# Mutations in a minibinder against HUB1

The target is the ubiquitin-like modifier HUB1.

Target sequence: MKALPPKRPIQYNLIEVEVNDRLGKKVRVKCSPSDTVGDFKKLVAAQIGTDPKKVILKKWYKEYKDHITLDDYEIHNGMNLELYYR

Starting binder sequence: SSKEEALAALKVLGEYIVENELPVPEYVEDLFSEARMEFERNGGRPNYEKFRKAFEKLAEVFGIDVSELDLGEEFDVREVAERLLELIKAQ

A model of the two together, with the target as the first chain:
Amino acid sequence: MKALPPKRPIQYNLIEVEVNDRLGKKVRVKCSPSDTVGDFKKLVAAQIGTDPKKVILKKWYKEYKDHITLDDYEIHNGMNLELYYR
Amino acid sequence: SSKEEALAALKVLGEYIVENELPVPEYVEDLFSEARMEFERNGGRPNYEKFRKAFEKLAEVFGIDVSELDLGEEFDVREVAERLLELIKAQ
């Protein structure tokens, strides 16, 4: 009996974004594409135990601004972002 | 070149690419992010293997011959970043 074909992924409205901090620690954070960067920073801060107001997120010298959604920035599942502190 | 000078040169290169919306694949961006962040957090030398791979792949994106870059076992990250930017601008 052959195994069933792989099911198509169920769309959960959640993605997982990887954040790489200055100590080389990589953390995966579950979030929604509809979250703002500000909302996402709160999720990151809660997971790593820091103040969300201190969190700066970048990708190759582009700083992500708080009021824009992850989806608008085209931040996708599995994407890696750079974490810096204010 | 100092660490600060090398990081500044990398910043100028990256800002040029972003500001001009040049098409750099995400995996090339990831190579630079890994190499640069490692370099930023330690007090020592850059990881030449990681930077070489990053510079080679970025050059490849723009059809630049890797021989135009002074890449060896060790190299000056600032000088290579500046040279690559010059060559990208010449496109």
């Amino acid at each position: 009996m052959k195994a069933l074909p792989p099911k198509r992924p169920i769309q959960y409205n959640l993605i997982e974004v990887e954040v790489n901090d200055r100590l080389g620690k990589k953390v995966r954070v579950k979030c929604s594409p509809s979250d703002t960067v500000g909302d996402f920073k709160k999720l990151v801060a809660a997971q790593i135990g820091t103040d969300p107001k201190k969190v700066i997120l970048k990708k190759w010298y582009k700083e992500y601004k708080d009021h824009i959604t992850l989806d608008d920035y085209e931040i996708h599942n599995g994407m890696n972002l750079e974490l810096y502190y204010r | 070149s100092s660490k600060e000078e090398a990081l500044a040169a990398l910043k100028v290169l990256g800002e040029y690419i972003v500001e001009n919306e040049l098409p750099v694949p995400e995996y090339v961006e990831d190579l630079f992010s890994e190499a640069r962040m490692e370099f930023e957090r330690n007090g020592g030398r850059p990881n030449y293997e990681k930077f070489r791979k990053a510079f080679e792949k970025l050059a490849e994106v723009f059809g630049i011959d890797v021989s135009e870059l002074d890449l060896g076992e060790e190299f000056d990250v600032r000088e290579v970043a500046e040279r690559l930017l010059e060559l990208i601008k010449a496109q």

Structures and effects on binding are a computational model's plausible estimates, and none has been measured.

## Round 1: Lys11Arg/Glu29Lys/Phe32Leu

In the starting binder, the first reference, Lys11 in helix 1 rests against target Tyr61, while Glu29 and Phe32 in helix 2 lie on target Trp60. The triple mutant is a poorer predicted binder and is set aside. The model cannot place it reliably. Leucine may cover the tryptophan less well than an aromatic ring, but the mutations cannot be separated.

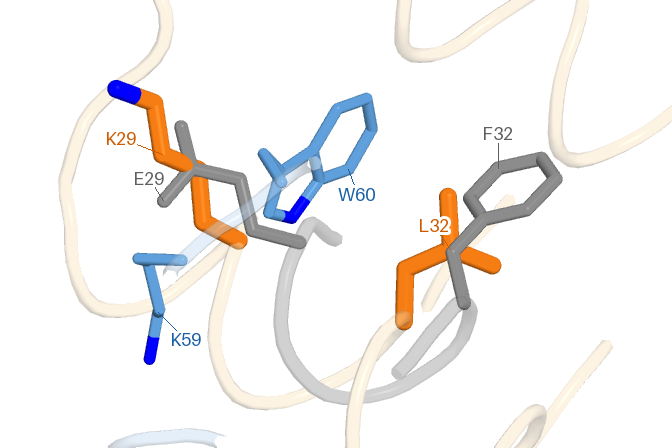
Glu29Lys and Phe32Leu near target Lys59 and Trp60, with old side chains gray, new ones orange and target residues blue. The close-ups each come from a single predicted structure, whose polar contacts are dashed; the text goes by what most predictions agree on, which may be fewer bonds.

## Round 2: Val18Leu/Glu34Asp/Arg41Asp

Binder Val18 grazes target Trp60, Glu34 grazes target Asn20 and Lys26, and Arg41 lies against target Arg22 and Leu23. The modelled interface improves, and this variant becomes the reference.

Leu18 remains marginal and Asp34 makes no lasting contact, but binder Asp41 and Glu40 now form salt bridges with target Arg22. Binder Met37 moves from target Asp21 to Arg22, and the backbone of binder Leu10 gains a hydrogen bond to target Tyr61. Replacing like charges with an opposite pair is a plausible cause, although Arg41Asp is not tested alone.

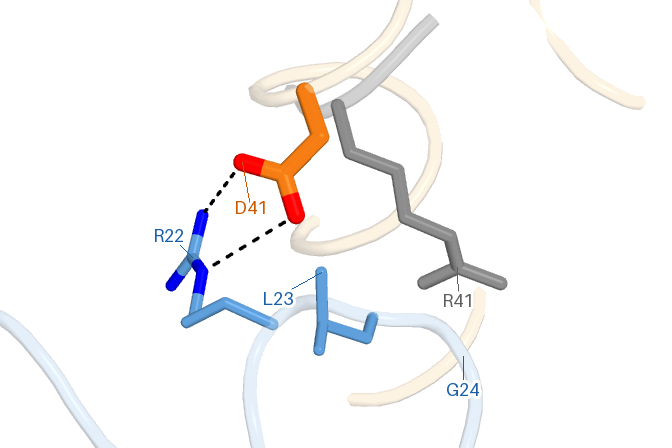
Arg41Asp with target Arg22, Leu23 and Gly24.

## Round 3: Gly14Pro/Asp30Asn/Phe32Met

Binder Gly14 only brushes target Trp60 and Tyr61, Asp30 forms a salt bridge with target Lys59, and Phe32 contacts target Trp60. These mutations are predicted to weaken binding and are not kept.

Pro14 meets both rings and Met32 stays on the tryptophan, but Asn30 offers the lysine only a hydrogen bond, and binder Leu10 loses its backbone bond to target Tyr61. The missing charge, or proline distorting helix 1, may outweigh the added packing.

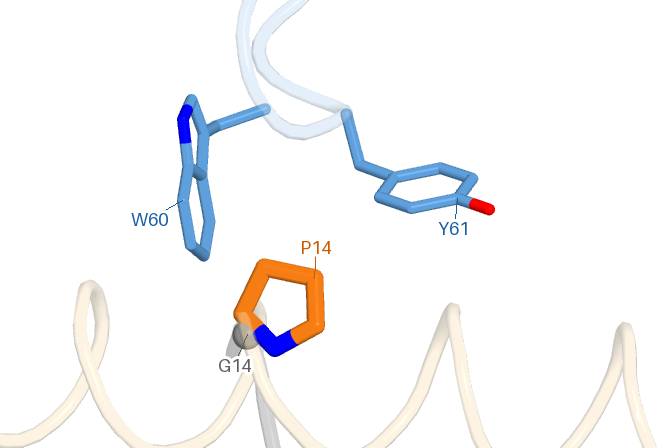
Gly14Pro beside target Trp60 and Tyr61.

## Round 4: Glu15Ala/Glu26Val/Met37Arg

Binder Glu15 lightly contacts target Tyr61, Glu26 hydrogen-bonds to target His76, and Met37 sits against target Asn20, Arg22 and Glu82. The variant underperforms badly in silico, leaving the reference unchanged. No dependable pose emerges. Valine cannot hydrogen-bond to the histidine through its side chain, and Arg37 may be repelled by target Arg22.

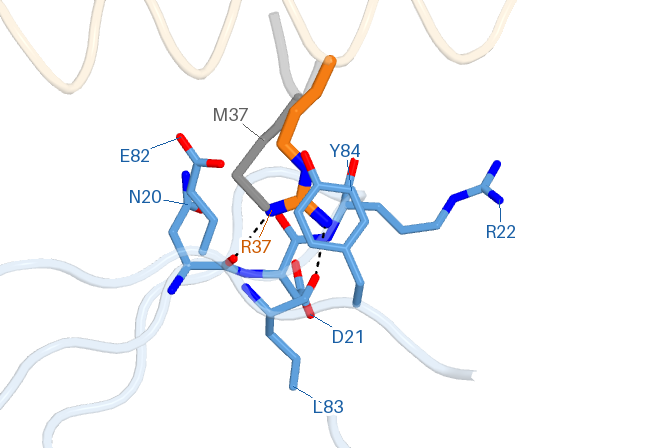
Met37Arg among target Asn20, Arg22, Glu82 and Tyr84.

## Round 5: Gly14Lys/Glu29Asn/Asp30Tyr

Binder Gly14 skims target Trp60 and Tyr61, Glu29 leans on that tryptophan, and Asp30 pairs with target Lys59. The combination is predicted to be severely damaging and is dropped. Its position on the target is uncertain. Tyrosine removes the lysine's charge partner, and a long side chain at binder position 14 could crowd the rings.

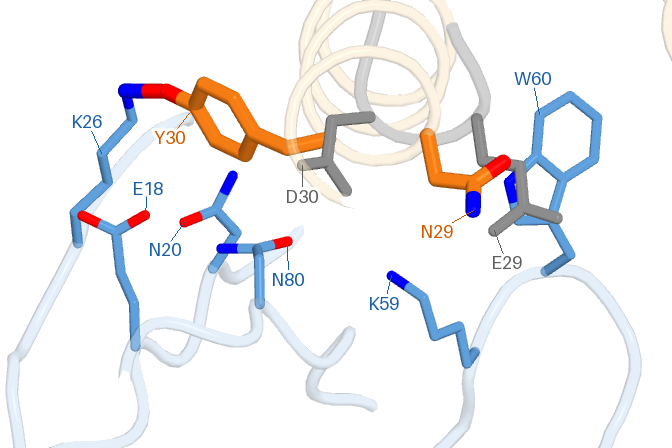
Asp30Tyr and Glu29Asn near target Lys59, Trp60 and Asn80.

## Round 6: Leu18Ser/Met37Ser/Asp41Glu

Binder Leu18 is at the fringe of target Trp60, Met37 covers target Asn20, Arg22 and Glu82, and Asp41 is salt-bridged to that arginine. The result is a much poorer predicted binder, which is discarded. The model settles on no trustworthy arrangement. Since Glu41 retains the charge, the nonpolar surface lost with the serines seems the likelier explanation.

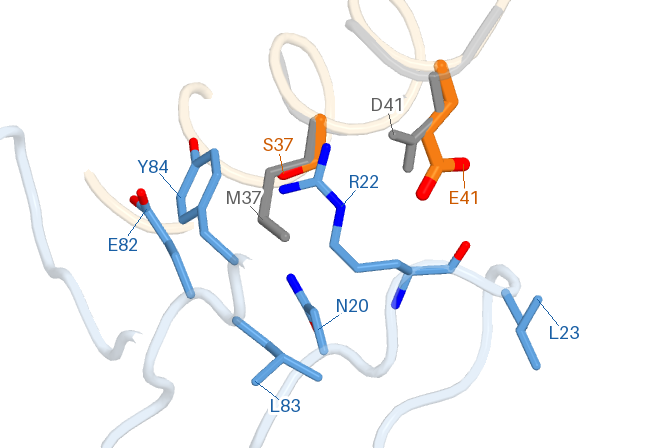
Met37Ser and Asp41Glu, overlaid on the earlier design's pose, near target Asn20, Arg22 and Glu82.

## Round 7: Leu10Phe/Lys11Arg

Both binder residues meet target Tyr61, Leu10 through a backbone hydrogen bond and Lys11 through packing. The modelled interface deteriorates sharply, so the reference stands. With no reliable pose, the cause is unclear. The larger side chains might disturb how helix 1 sits against the tyrosine, and Lys11Arg was also part of the round 1 variant.

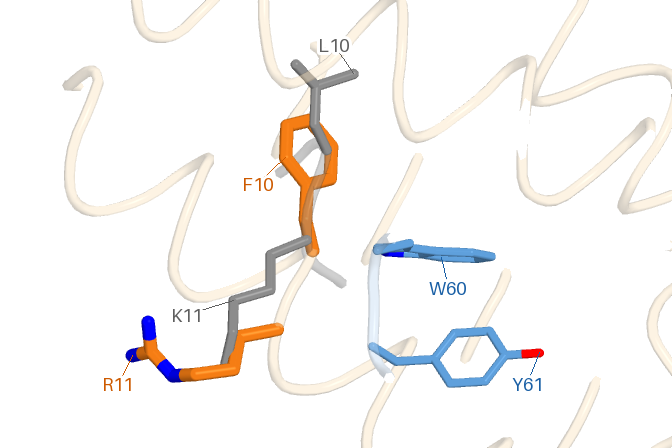
Leu10Phe and Lys11Arg beside target Trp60 and Tyr61.

## Round 8: Lys11Glu/Phe32His

Binder Lys11 lies along target Tyr61, and Phe32 against target Trp60. The pair is predicted to strengthen binding and enters the reference.

Glu11 and His32 keep the same partners, and binder Val24 regains a contact with target Trp60 that the starting design had. Histidine preserves a flat ring, and glutamate may suit a target loop carrying Lys59 and Lys62. The contacts change too little to explain the gain or assign it to either mutation.

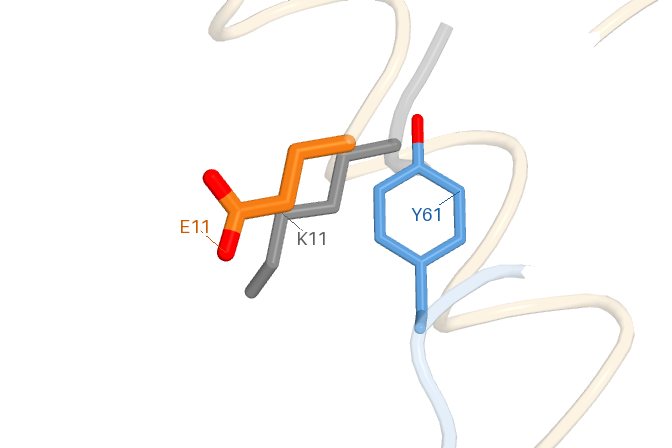
Lys11Glu next to target Tyr61.

## Round 9: Glu29Lys/Arg36Gln

Binder Glu29 contacts target Trp60. Binder Arg36 rests on target Tyr61, hydrogen-bonds to it and to target Tyr84, and forms a salt bridge with target Glu82. This variant falls far short of the reference in silico and is not retained.

Lys29 still lies on the tryptophan, but Gln36 keeps only the hydrogen bond to target Tyr61. Binder Leu18 loses a contact it had acquired with target Lys62, and binder Glu40 its hydrogen bond to target Tyr84. Shorter and uncharged, glutamine probably cannot link these target residues as arginine does.

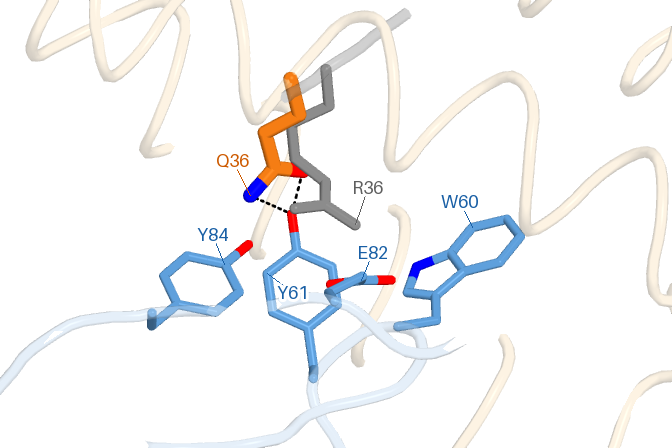
Arg36Gln with target Trp60, Tyr61, Glu82 and Tyr84.

## Round 10: Tyr27His/Arg36Gln/Phe55Leu

Binder Tyr27 and Phe55, the latter in helix 3, have no consistent target partner, whereas Arg36 engages target Tyr61, Glu82 and Tyr84. The set is predicted to weaken binding greatly, and the reference is kept.

The binder shifts, with Gln36 now against target Asp21 and Arg22 and hydrogen-bonded to the aspartate's backbone. Binder Glu11, Leu18 and Glu29 leave target Tyr61, Lys62 and Trp60, respectively, while His27 and Leu55 stay off the interface. The arginine may normally fix the binder's orientation, though changes within the fold could also contribute.

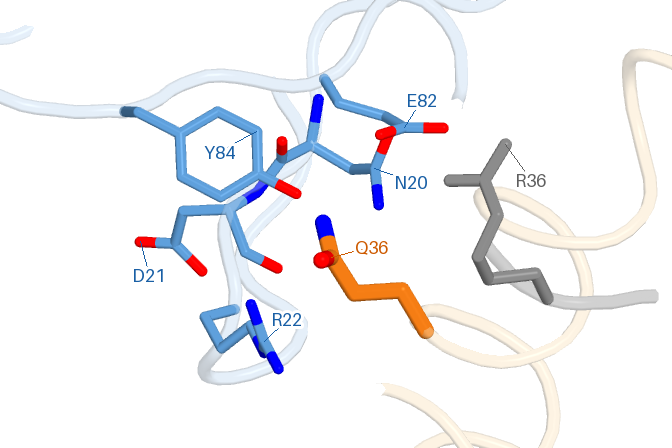
Arg36Gln, with the old binder overlaid on the new pose, near target Asp21, Arg22, Glu82 and Tyr84.

## Round 11: Glu15Lys/Glu26Ile/Arg36Phe

Binder Glu15 borders target Tyr61, Glu26 bonds to target His76, and Arg36 connects target Tyr61, Glu82 and Tyr84. The modelled interface deteriorates heavily, and the mutations are dropped. No credible complex is obtained. Phenylalanine could pack against a tyrosine, but neither it nor isoleucine can supply the polar bonds of the side chain it replaces.

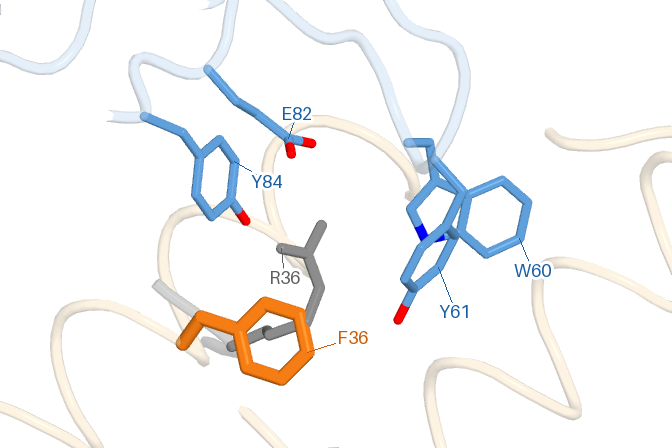
Arg36Phe, overlaid on the earlier design's pose, with target Trp60, Tyr61, Glu82 and Tyr84.

## Round 12: Glu11Lys/Val12Ala/Glu29Gly

Binder Glu11 and Glu29 lie on target Tyr61 and Trp60, respectively, while Val12 has no regular contact. This is a far poorer predicted binder and goes no further. Its placement is unresolved. Glycine removes the side chain from the tryptophan and may loosen helix 2, while Glu11Lys undoes part of round 8.

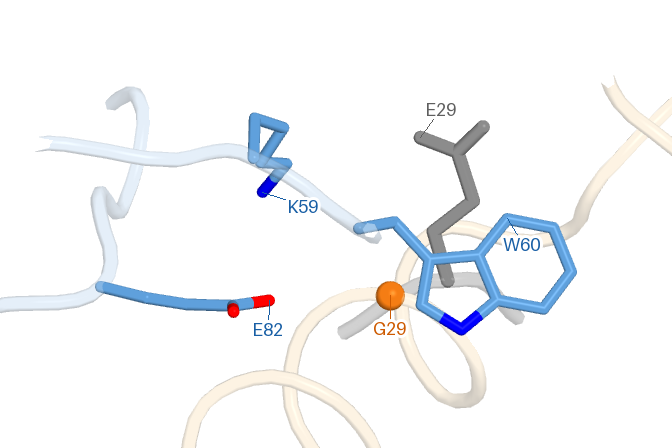
Glu29Gly, overlaid on the earlier design's pose, near target Lys59, Trp60 and Glu82.

## Round 13: Tyr27His/Arg36Gln

These mutations recur without Phe55Leu, replacing binder Tyr27, which has no stable target contact, and Arg36, the partner of target Tyr61, Glu82 and Tyr84. The pair is predicted to be highly damaging and is left behind. The model finds no convincing pose. Phe55Leu is therefore not needed for a large loss, and Arg36Gln, shared with rounds 9 and 10, is the leading suspect.

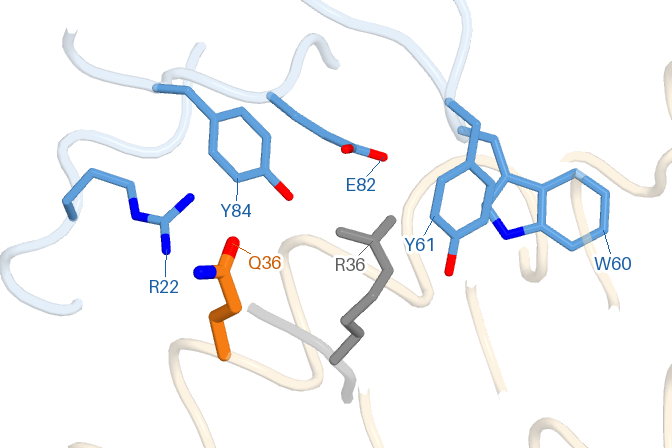
Arg36Gln, overlaid on the earlier design's pose, with target Tyr61, Glu82 and Tyr84.

## Round 14: Glu19Asp/Glu29Lys/Ala90Ser

Binder Glu19 in helix 1 and Ala90 in helix 4 make no sustained target contact, and Glu29 rests on target Trp60. The variant outperforms the reference in silico and replaces it.

Asp19 and Ser90 remain off the interface, while Lys29 keeps the tryptophan contact. That tryptophan gains a hydrogen bond to the backbone of binder Gly14 and loses its contact with binder Val24. Lysine's long, positively tipped chain can suit an aromatic ring, though its contribution is not isolated. The predicted losses in rounds 1 and 9 may thus stem from the mutations that accompanied it.

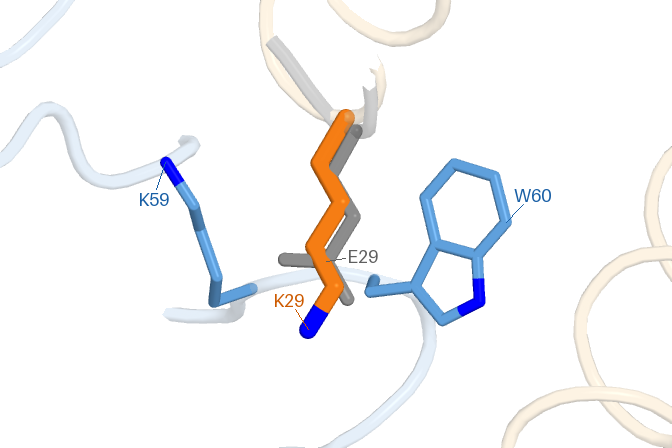
Glu29Lys beside target Lys59 and Trp60.

## Round 15: Glu11Gln/Asp30Arg

Binder Glu11 contacts target Tyr61, and Asp30 is the charge partner of target Lys59. Predicted binding weakens markedly, so neither mutation is adopted. The binder cannot be positioned with confidence. Arginine would face the lysine with a like charge, which seems more disruptive than the similarly sized glutamine at position 11.

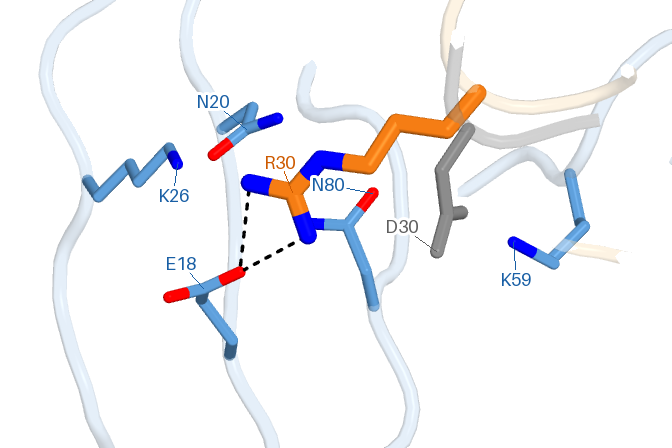
Asp30Arg near target Glu18, Lys26, Lys59 and Asn80.

## Round 16: Glu26Tyr/Asp30Leu/Arg36Leu

Along binder helix 2, Glu26 bonds to target His76, Asp30 to target Lys59, and Arg36 to target Tyr61, Glu82 and Tyr84. The mutant underperforms by a wide margin in silico and is set aside. No well-defined pose remains. These uncharged replacements probably strip much of the polar pairing from the helix.

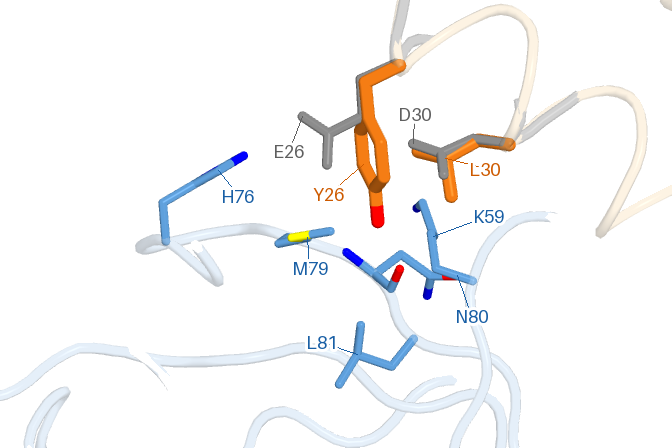
Glu26Tyr and Asp30Leu, overlaid on the earlier design's pose, near target Lys59, His76 and Met79.

## Round 17: Leu18Met/Glu40Trp

Binder Leu18 now nestles against target Tyr61 and Lys62. Binder Glu40 forms a salt bridge with target Arg22 and both touches and hydrogen-bonds to target Tyr84. The modelled interface deteriorates substantially, and the reference holds. The variant's binding mode is uncertain. Methionine is a mild substitution, so the bulky, uncharged tryptophan is the more probable cause.

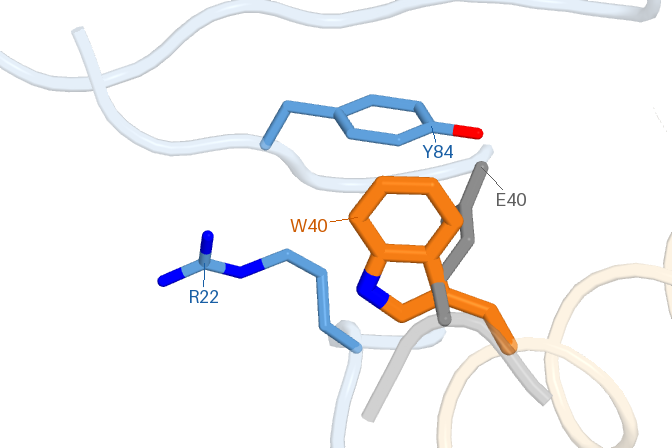
Glu40Trp with target Arg22 and Tyr84.

## Round 18: Glu11Tyr/Arg36Ile

Binder Glu11 and Arg36 both lie against target Tyr61, and the arginine also bonds to it and to target Glu82 and Tyr84. The double mutant is a much poorer predicted binder and is not carried forward. It yields no reliable pose. Isoleucine lacks arginine's reach, charge and hydrogen-bond donors, while the effect of Tyr11 cannot be separated.

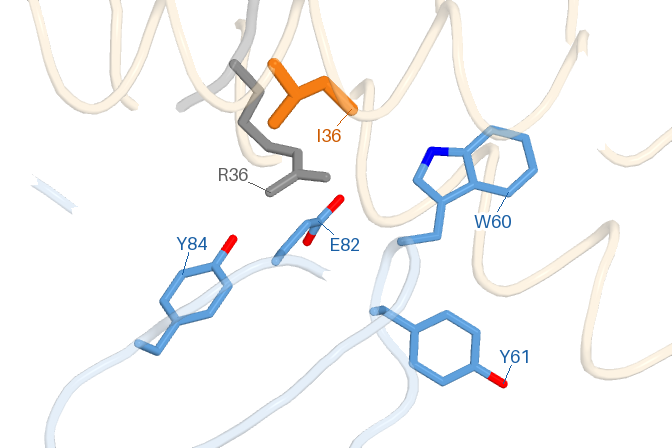
Arg36Ile, overlaid on the earlier design's pose, with target Trp60, Tyr61, Glu82 and Tyr84.

## The final design

The round 14 variant is the best overall. It carries Lys11Glu/Val18Leu/Glu19Asp/Glu29Lys/Phe32His/Glu34Asp/Arg41Asp/Ala90Ser, is a far better predicted binder than the starting design, and has a confidently modelled interface.

Final binder sequence: SSKEEALAALEVLGEYILDNELPVPEYVKDLHSDARMEFEDNGGRPNYEKFRKAFEKLAEVFGIDVSELDLGEEFDVREVAERLLELIKSQ

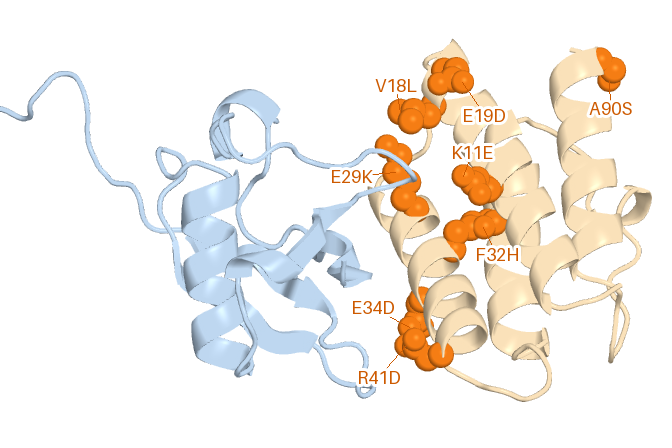
The final complex, with the target pale blue, the binder pale orange and side chains that differ from the start as orange spheres.

## What the predictions favor against HUB1

Around the target loop bearing Trp60 and Tyr61, the predictions favor close packing from binder helices 1 and 2. Binder Ile17, Lys29 and the His32 ring cover the tryptophan, Glu11 and Leu18 meet the tyrosine, and the backbone at Leu10 and Gly14 adds hydrogen bonds. Long or flat side chains suit these rings even when polar, while position 14 appears best left small.

Along helix 2, the predictions favor matched polar partners: binder Glu26 for target His76, Asp30 for target Lys59, Ser33 for target Glu82, and acidic residues at 40 and 41 for target Arg22. Binder Arg36 ties together target Tyr61, Glu82 and Tyr84, with Met37 providing flexible nonpolar packing beside it.

Every variant that replaces binder Glu26, Asp30, Arg36, Met37 or Glu40 is a poorer predicted binder, although each also carries other mutations. The predictions thus argue against removing these charges, placing positive side chains opposite target Arg22 or Lys59, or putting proline or glycine into the contacting helices.